Interviewer: The surface this minibinder covers is a stretch of strands and neighbouring loops on an N-acetyltransferase domain-containing protein from Johnsonvirus.

The target sequence: MSEDCHGIVKQIIAKHQTHSLNGIWSWFVVSDYADIYVRLITNIKVRKEPTVVIARIEVDEPRKGYLKCLLEELYKTDYHLEFECILNKDLEAYLLSQGFKYIEPLGDDVHMRREYHD

The starting binder: QTYEMFISSEEFEELYDENPEFRKLQEKNYIDFSKAEKLIFEYYEKNGLMDESTEKLKKKIFN

Co-folded model of the target and the binder:
């Protein structure tokens, strides 16, 4: 069973709807489209408002629009969005073009955030 | 295939209360949860909370 970009966002929404407690989900998906490590943060001591973090992403076919599809689906949600451990310069440039801003890294890692407004 | 972990607010607070290194990670404007994850796995190991899914997740992210 392969998980495309729509499936990832459906998982996020489902996890958010099914918890009775605030906390942090972390999960890794291996699929035909991408290997992706995702966090949903609802613990207010960690992030003040619900936040989705793409902690790792490796797309099988980078030029097929998987990342663009993922972001477009995420933009339909009310989550703040972050990317961690950005090593790919093309990804970094793309995220800058999408309105992500750097947050201060610990060490050499690149971390970027785009805040949900309203 | 999906490997997952959920840390509750209660478990987070317990780790915060018990672990000075974990408390120190929380002093920044944006808490770096990726560094905190290693301490969370250690907490799970100490308290017998690891299951097959969390073991596979740990292996995936630290290998």
């Amino acid at each position: 069973m392969s998980e495309d970009c729509h499936g990832i966002v459906k998982q996020i929404i489902a996890k958010h709807q099914t918890h009775s407690l605030n906390g942090i989900w972390s999960w890794f998906v291996v699929s035909d489209y991408a290997d992706i490590y995702v966090r949903l943060i609802t613990n207010i001591k960690v992030r003040k408002e619900p936040t989705v973090v793409i902690a790792r992403i490796e797309v099988d076919e980078p030029r097929k629009g998987y990342l663009k599809c993922l972001l477009e689906e995420l933009y339909k949600t009310d989550y703040h969005l972050e990317f961690e451990c950005i090593l790919n310069k093309d990804l970094e440039a793309y995220l800058l073009s999408q309105g992500f801003k750097y947050i201060e890294p610990l060490g050499d890692d690149v971390h970027m955030r785009r805040e949900y407004h309203d | 295939q999906t490997y997952e972990m959920f840390i509750s607010s209660e478990e987070f607070e317990e780790l915060y209360d018990e672990n000075p290194e974990f408390r120190k990670l929380q002093e920044k404007n944006y808490i770096d949860f990726s560094k905190a994850e290693k301490l969370i796995f250690e907490y799970y190991e100490k308290n017998g909370l690891m299951d097959e899914s969390t073991e596979k997740l740990k292996k995936k992210i630290f290998n």

How do they meet?

Designer: A binder strand pairs with the target's backbone from Ile24 to Phe28, while helices and a loop cover target Tyr37, Arg39, Lys45 and Val46. All structures and binding effects here are computed predictions, without experimental measurement. Each design changes the best binder so far, called the parent.

Interviewer: Would methionine in place of Phe6, with leucine in place of Ser9, make a stronger or weaker candidate?

Designer: Far weaker, the prediction suggests. Binder Phe6 rests against target His19, Gly23, Ile24 and Trp25, while Ser9 hydrogen-bonds to target Asn22. The variant has no reliable bound arrangement, and either change could be responsible.

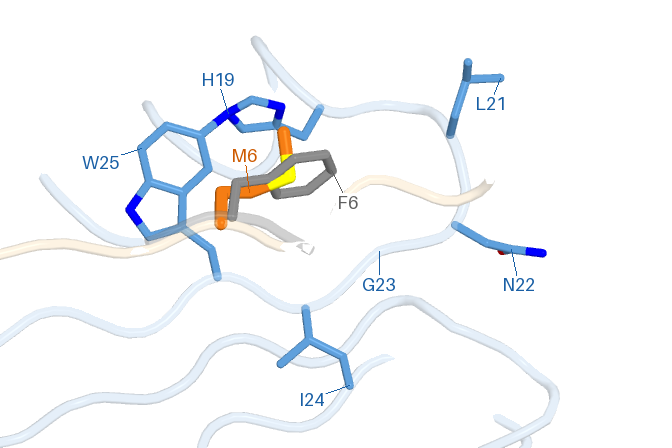
Methionine (orange) in place of Phe6 (gray), with target His19 and Leu21 through Trp25 (blue). Each close-up shows one of several predicted models, with close polar atoms joined by dashes; the text follows the consensus of the predictions, so the two can differ.

Interviewer: Is leucine in place of Met5, with valine in place of Phe6, likely to strengthen binding?

Designer: No, predicted binding weakens greatly, with no convincing complex. Binder Met5 pairs with target Ser26 through its backbone, which leucine could also do, so I suspect the lost aromatic ring.

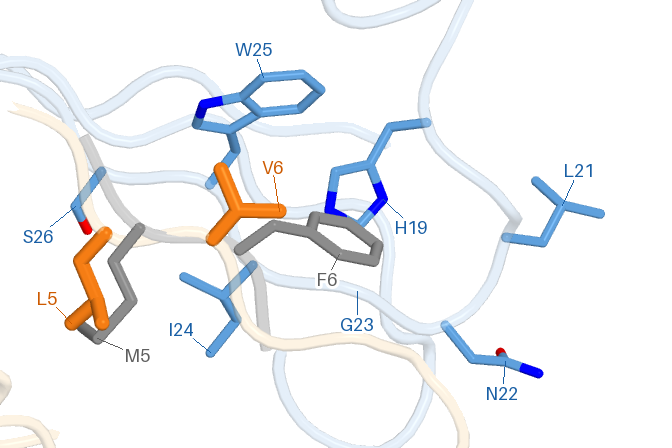
Leucine and valine in place of Met5 and Phe6, near target Ile24, Trp25 and Ser26.

Interviewer: Does alanine in place of Ser53, with leucine in place of Ile61, improve binding?

Designer: Yes, a predicted improvement, and this becomes the parent. Binder position 53 has no lasting target contact either way. Leu61 keeps target Tyr37 and adds target Phe28, but loses a backbone hydrogen bond to target Arg56. Neither change can be credited separately.

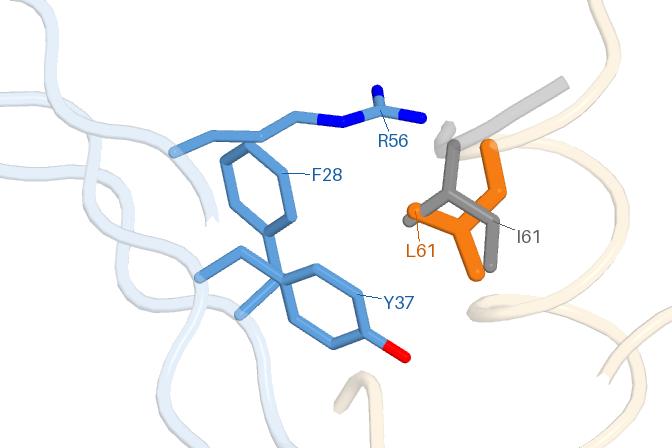
Leucine in place of Ile61, near target Phe28, Tyr37 and Arg56.

Interviewer: Would tyrosine in place of Glu4 bind more strongly or weakly?

Designer: Much more weakly, as modelled. Tyrosine still lies against target Trp25 and Trp27, but the salt bridge to target Lys15 disappears. That charge pairing apparently matters more than added aromatic surface.

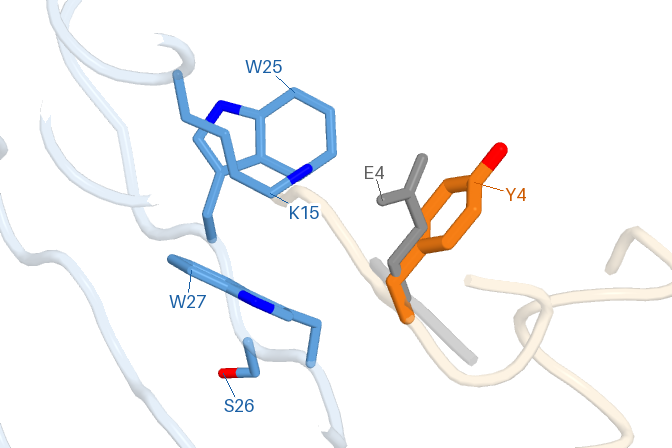
Tyrosine in place of Glu4, near target Lys15, Trp25 and Trp27.

Interviewer: Is glutamate in place of Thr2 likely to help?

Designer: Yes, predicted binding strengthens, and it carries forward. Neither residue holds a target contact, so any explanation is indirect: neighbouring Gln1 now hydrogen-bonds to target Gln11 and leans on target Trp27.

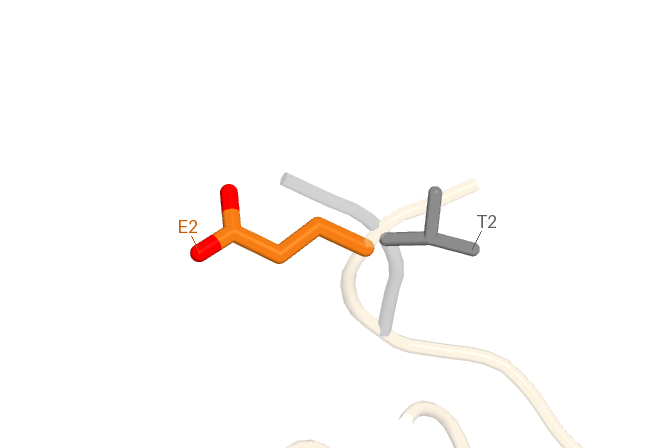
Glutamate in place of Thr2, with no target residue nearby.

Interviewer: Does lysine in place of Glu4, with methionine in place of Leu57, represent an improvement?

Designer: No, a large predicted regression, without a dependable complex. Lysine would put positive charge beside target Lys15, plausibly turning attraction into repulsion. Disturbing binder Leu57, which touches target Tyr37, may contribute.

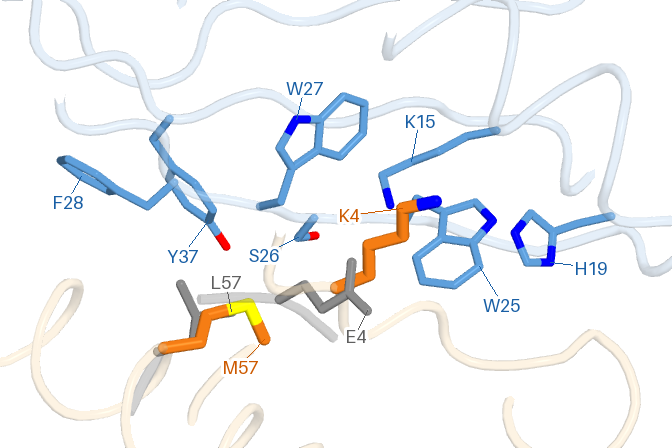
Lysine and methionine in place of Glu4 and Leu57, overlaid on the parent's pose near target Lys15, Trp27 and Tyr37.

Interviewer: Stronger or weaker with glycine in place of Asn29, proline in place of Asp32 and glutamate in place of Ala36?

Designer: Weaker, by prediction. Binder Asn29's hydrogen bond to target Glu104 goes, which may be the cost. Proline, like the aspartate, only grazes the target, and position 36 stays out of contact.

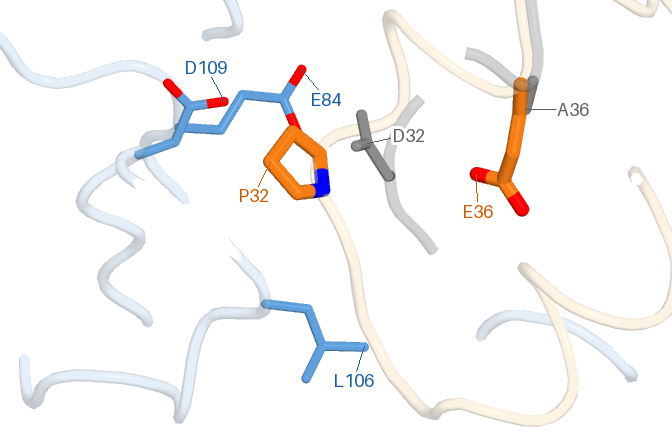
Proline and glutamate in place of Asp32 and Ala36, with target Glu84, Leu106 and Asp109.

Interviewer: Is glutamate in place of Ser34 likely to strengthen binding?

Designer: No, it is predicted to be about neutral, so the parent stays. Neither side chain engages the target, and binder Tyr30 merely trades partners.

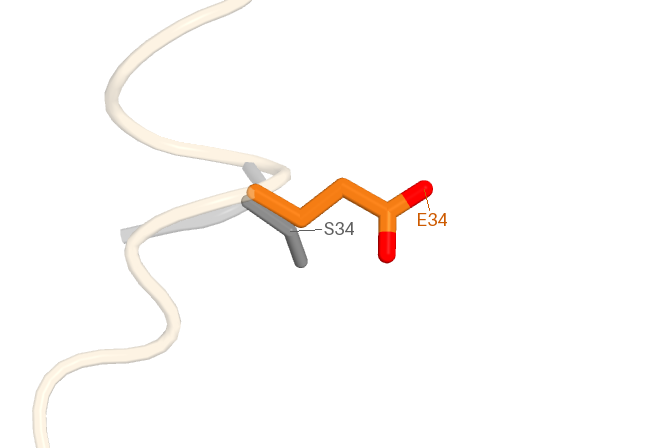
Glutamate in place of Ser34, with no target residue nearby.

Interviewer: Does proline in place of Phe6 improve things?

Designer: No, a severe computed regression, with no trustworthy placement. The parent's phenylalanine spans target Leu21 through Trp25. Proline removes that aromatic surface and probably distorts the pairing strand too.

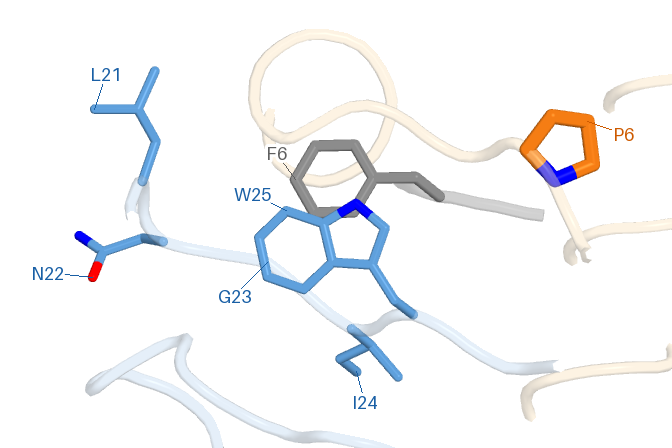
Proline in place of Phe6, near target Leu21 through Trp25.

Interviewer: Would leucine in place of Phe6, with arginine in place of Phe33, be stronger or weaker?

Designer: Far weaker in the prediction, which finds no settled complex. Binder Phe33 normally nestles among target Ile24, Arg39, Ile41 and Val46. Arginine seems unsuited to greasy surface beside a positive charge, though losing Phe6 might suffice.

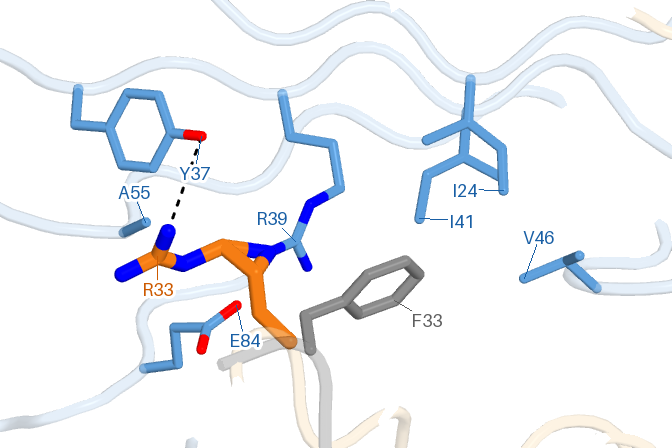
Arginine in place of Phe33, near target Ile24, Arg39, Ile41 and Val46.

Interviewer: Is aspartate in place of Ser9, with serine in place of Glu13, likely to help?

Designer: No, expected binding is about equal, and neither is kept. Aspartate retains backbone pairing with target Asn22 and adds hydrogen bonds to target Gly23 and Asn43. Serine forfeits the salt bridge to target Lys45, so the effects may cancel.

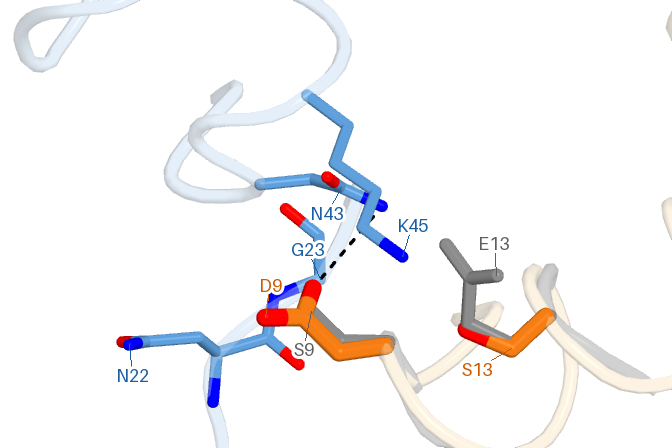
Aspartate and serine in place of Ser9 and Glu13, near target Asn22, Asn43 and Lys45.

Interviewer: Do phenylalanine in place of Gln1, leucine in place of Ile31 and arginine in place of Glu37 improve binding?

Designer: No, a large modelled regression. Phenylalanine trades a hydrogen bond to target Gln11 for packing, and leucine still meets target Val46. My suspect is arginine, which loses the hydrogen bond to target Tyr37 and faces target Arg39 with like charge instead of a salt bridge.

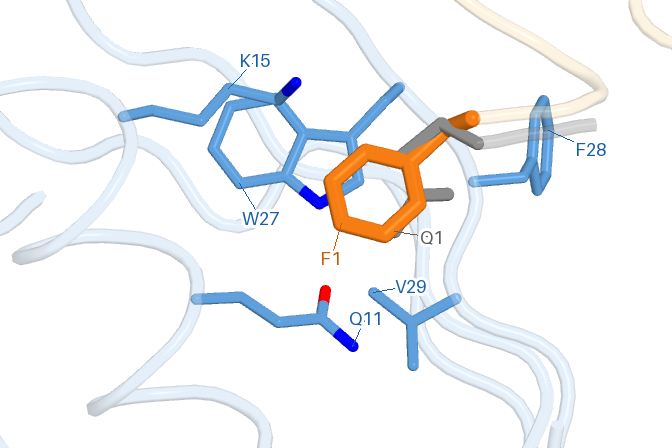
Phenylalanine in place of Gln1, near target Gln11, Lys15 and Trp27.

Interviewer: Stronger or weaker with phenylalanine in place of Gln1 and aspartate in place of Phe33?

Designer: Predicted to be weaker. Binder Phe1 again covers target Gln11, Lys15 and Trp27. Aspartate leaves the patch around target Ile24 and Val46 for target Leu106, probably sacrificing useful hydrophobic burial.

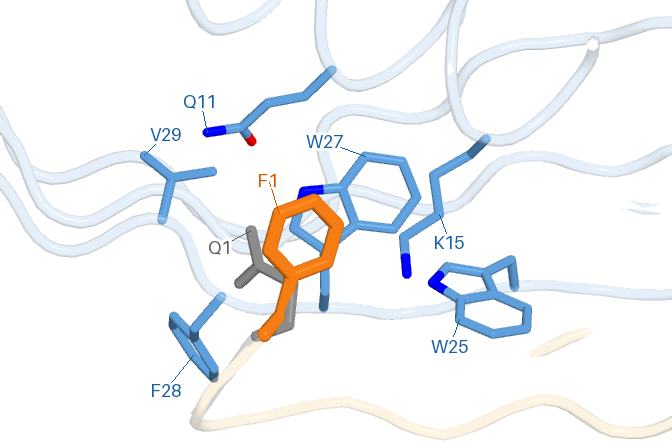
Phenylalanine in place of Gln1, near target Gln11, Lys15, Trp25 and Trp27.

Interviewer: Is lysine in place of Leu57 likely to strengthen binding?

Designer: No, predicted binding falls sharply, and no credible complex forms. Leucine sits against the ring of target Tyr37, where burying a charge is presumably costly.

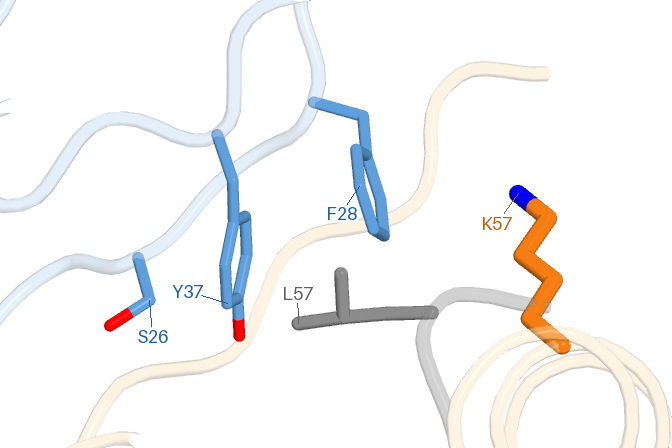
Lysine in place of Leu57, near target Ser26, Phe28 and Tyr37.

Interviewer: Are tryptophan in place of Phe6, leucine in place of Phe12 and tryptophan in place of Glu37 an improvement?

Designer: No, a major predicted regression, leaving the binder's placement uncertain. This alters Phe6's fit, Phe12's packing against target Ile24 and Val46, and Glu37's pairing with target Arg39 together, so blame cannot be divided.

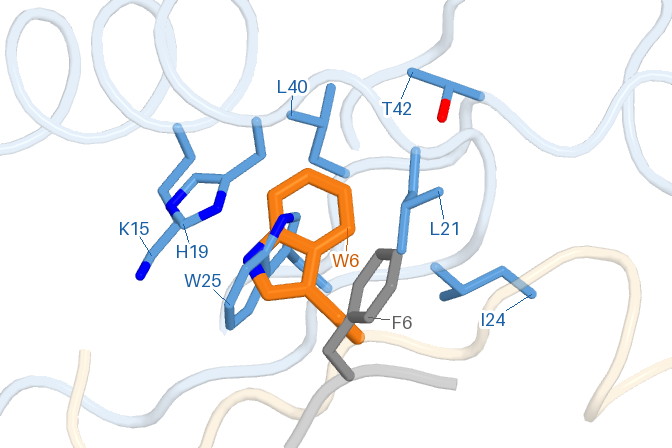
Tryptophan in place of Phe6, overlaid on the parent's pose near target Leu21, Ile24 and Trp25.

Interviewer: Would isoleucine in place of Leu61 be stronger or weaker?

Designer: Neither; it seems equivalent in the prediction, so leucine stays. Isoleucine keeps target Tyr37 and restores the backbone hydrogen bond to target Arg56. Either hydrophobic shape apparently serves, which cautions against crediting leucine alone for the earlier gain.

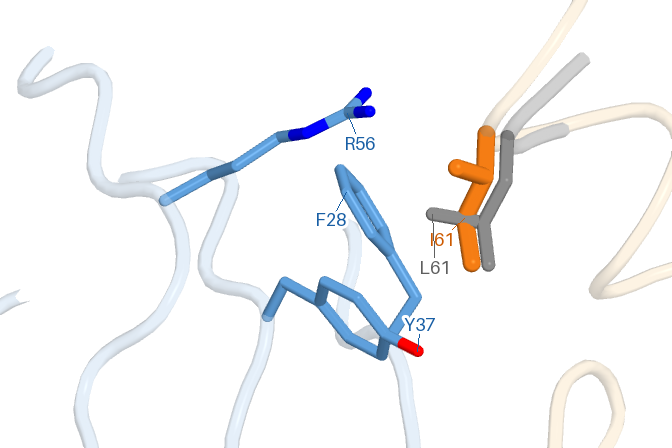
Isoleucine in place of Leu61, near target Phe28, Tyr37 and Arg56.

Interviewer: Are glycine in place of Asn29, glutamate in place of Ser34 and serine in place of Thr54 likely to help?

Designer: Yes, predicted binding improves, and all three carry forward. Glycine exchanges the hydrogen bond to target Glu104 for a backbone bond to target Arg47, while binder Lys28 forms a salt bridge with that glutamate. Binder positions 34 and 54 remain out of contact. The loop may settle better, but glycine also appears in a losing design, so context seems important.

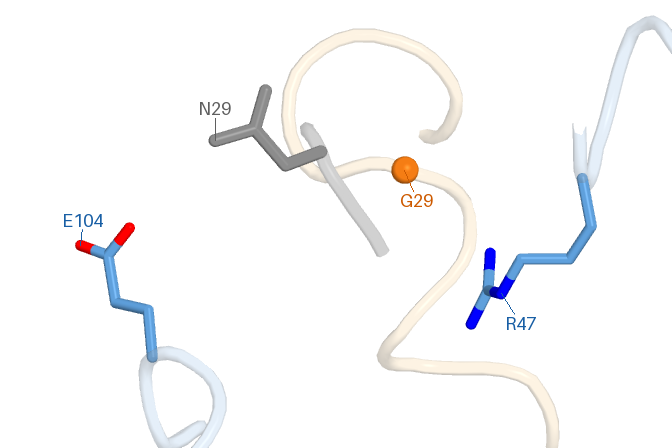
Glycine in place of Asn29, near target Arg47 and Glu104.

Interviewer: Do asparagine in place of Glu13, valine in place of Gln26 and proline in place of Asp32 improve binding?

Designer: No, a computed regression. Valine gains packing against target Lys45, but asparagine loses the salt bridge there, and proline gives up contact with target Leu106. The losses seem to dominate.

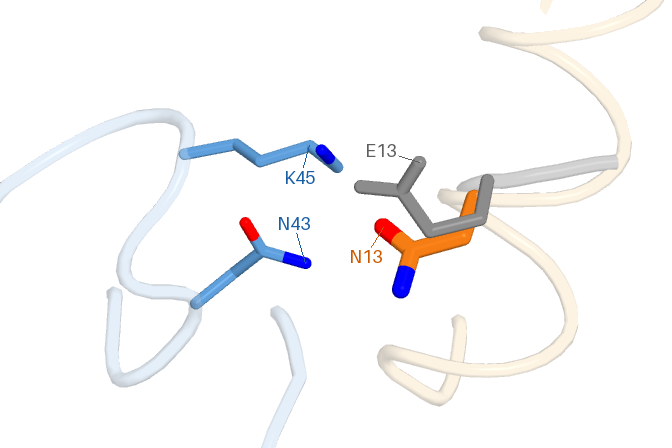
Asparagine in place of Glu13, near target Asn43 and Lys45.

Interviewer: Would isoleucine in place of Glu37 make a stronger or weaker candidate?

Designer: Far weaker, as predicted, with no well-defined complex. Isoleucine can supply neither the hydrogen bond to target Tyr37 nor the salt bridge to target Arg39, suggesting these anchor the binder's helix.

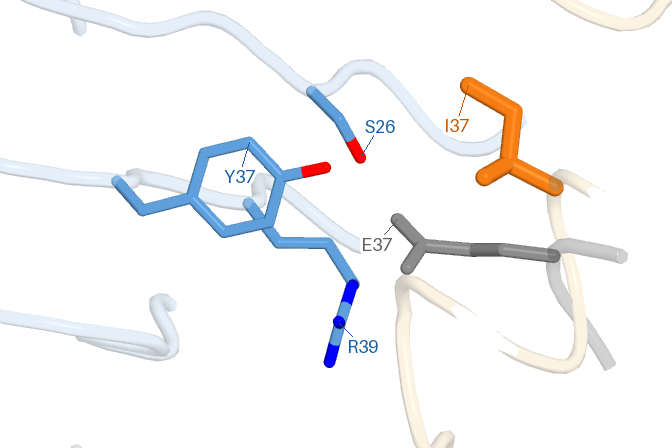
Isoleucine in place of Glu37, near target Ser26, Tyr37 and Arg39.

Interviewer: Which design comes out best overall?

Designer: The one carrying Glu2, Gly29, Glu34, Ala53, Ser54 and Leu61, predicted to bind far better than the start.

Its sequence: QEYEMFISSEEFEELYDENPEFRKLQEKGYIDFEKAEKLIFEYYEKNGLMDEASEKLKKKLFN

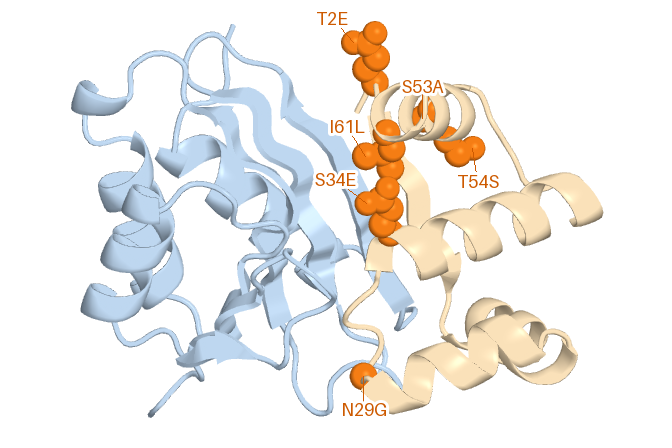
The final complex, target pale blue and binder pale orange, with changed side chains as orange spheres.

Interviewer: What does this target want from a binder?

Designer: The predictions favor a strand paired along target Ile24 to Phe28, with phenylalanine at binder position 6. They favor glutamates at binder positions 4 and 37, facing target Lys15 and Arg39, and less certainly at 13, facing target Lys45.

Binder Phe12 and Phe33 cover hydrophobic surface around target Ile24, though neither is changed in isolation. Target Tyr37 suits leucine at binder position 57 and leucine or isoleucine at 61. The gains come with changes around this core, and the predictions argue against replacing Phe6, removing the acidic anchors or putting charge into the hydrophobic contacts.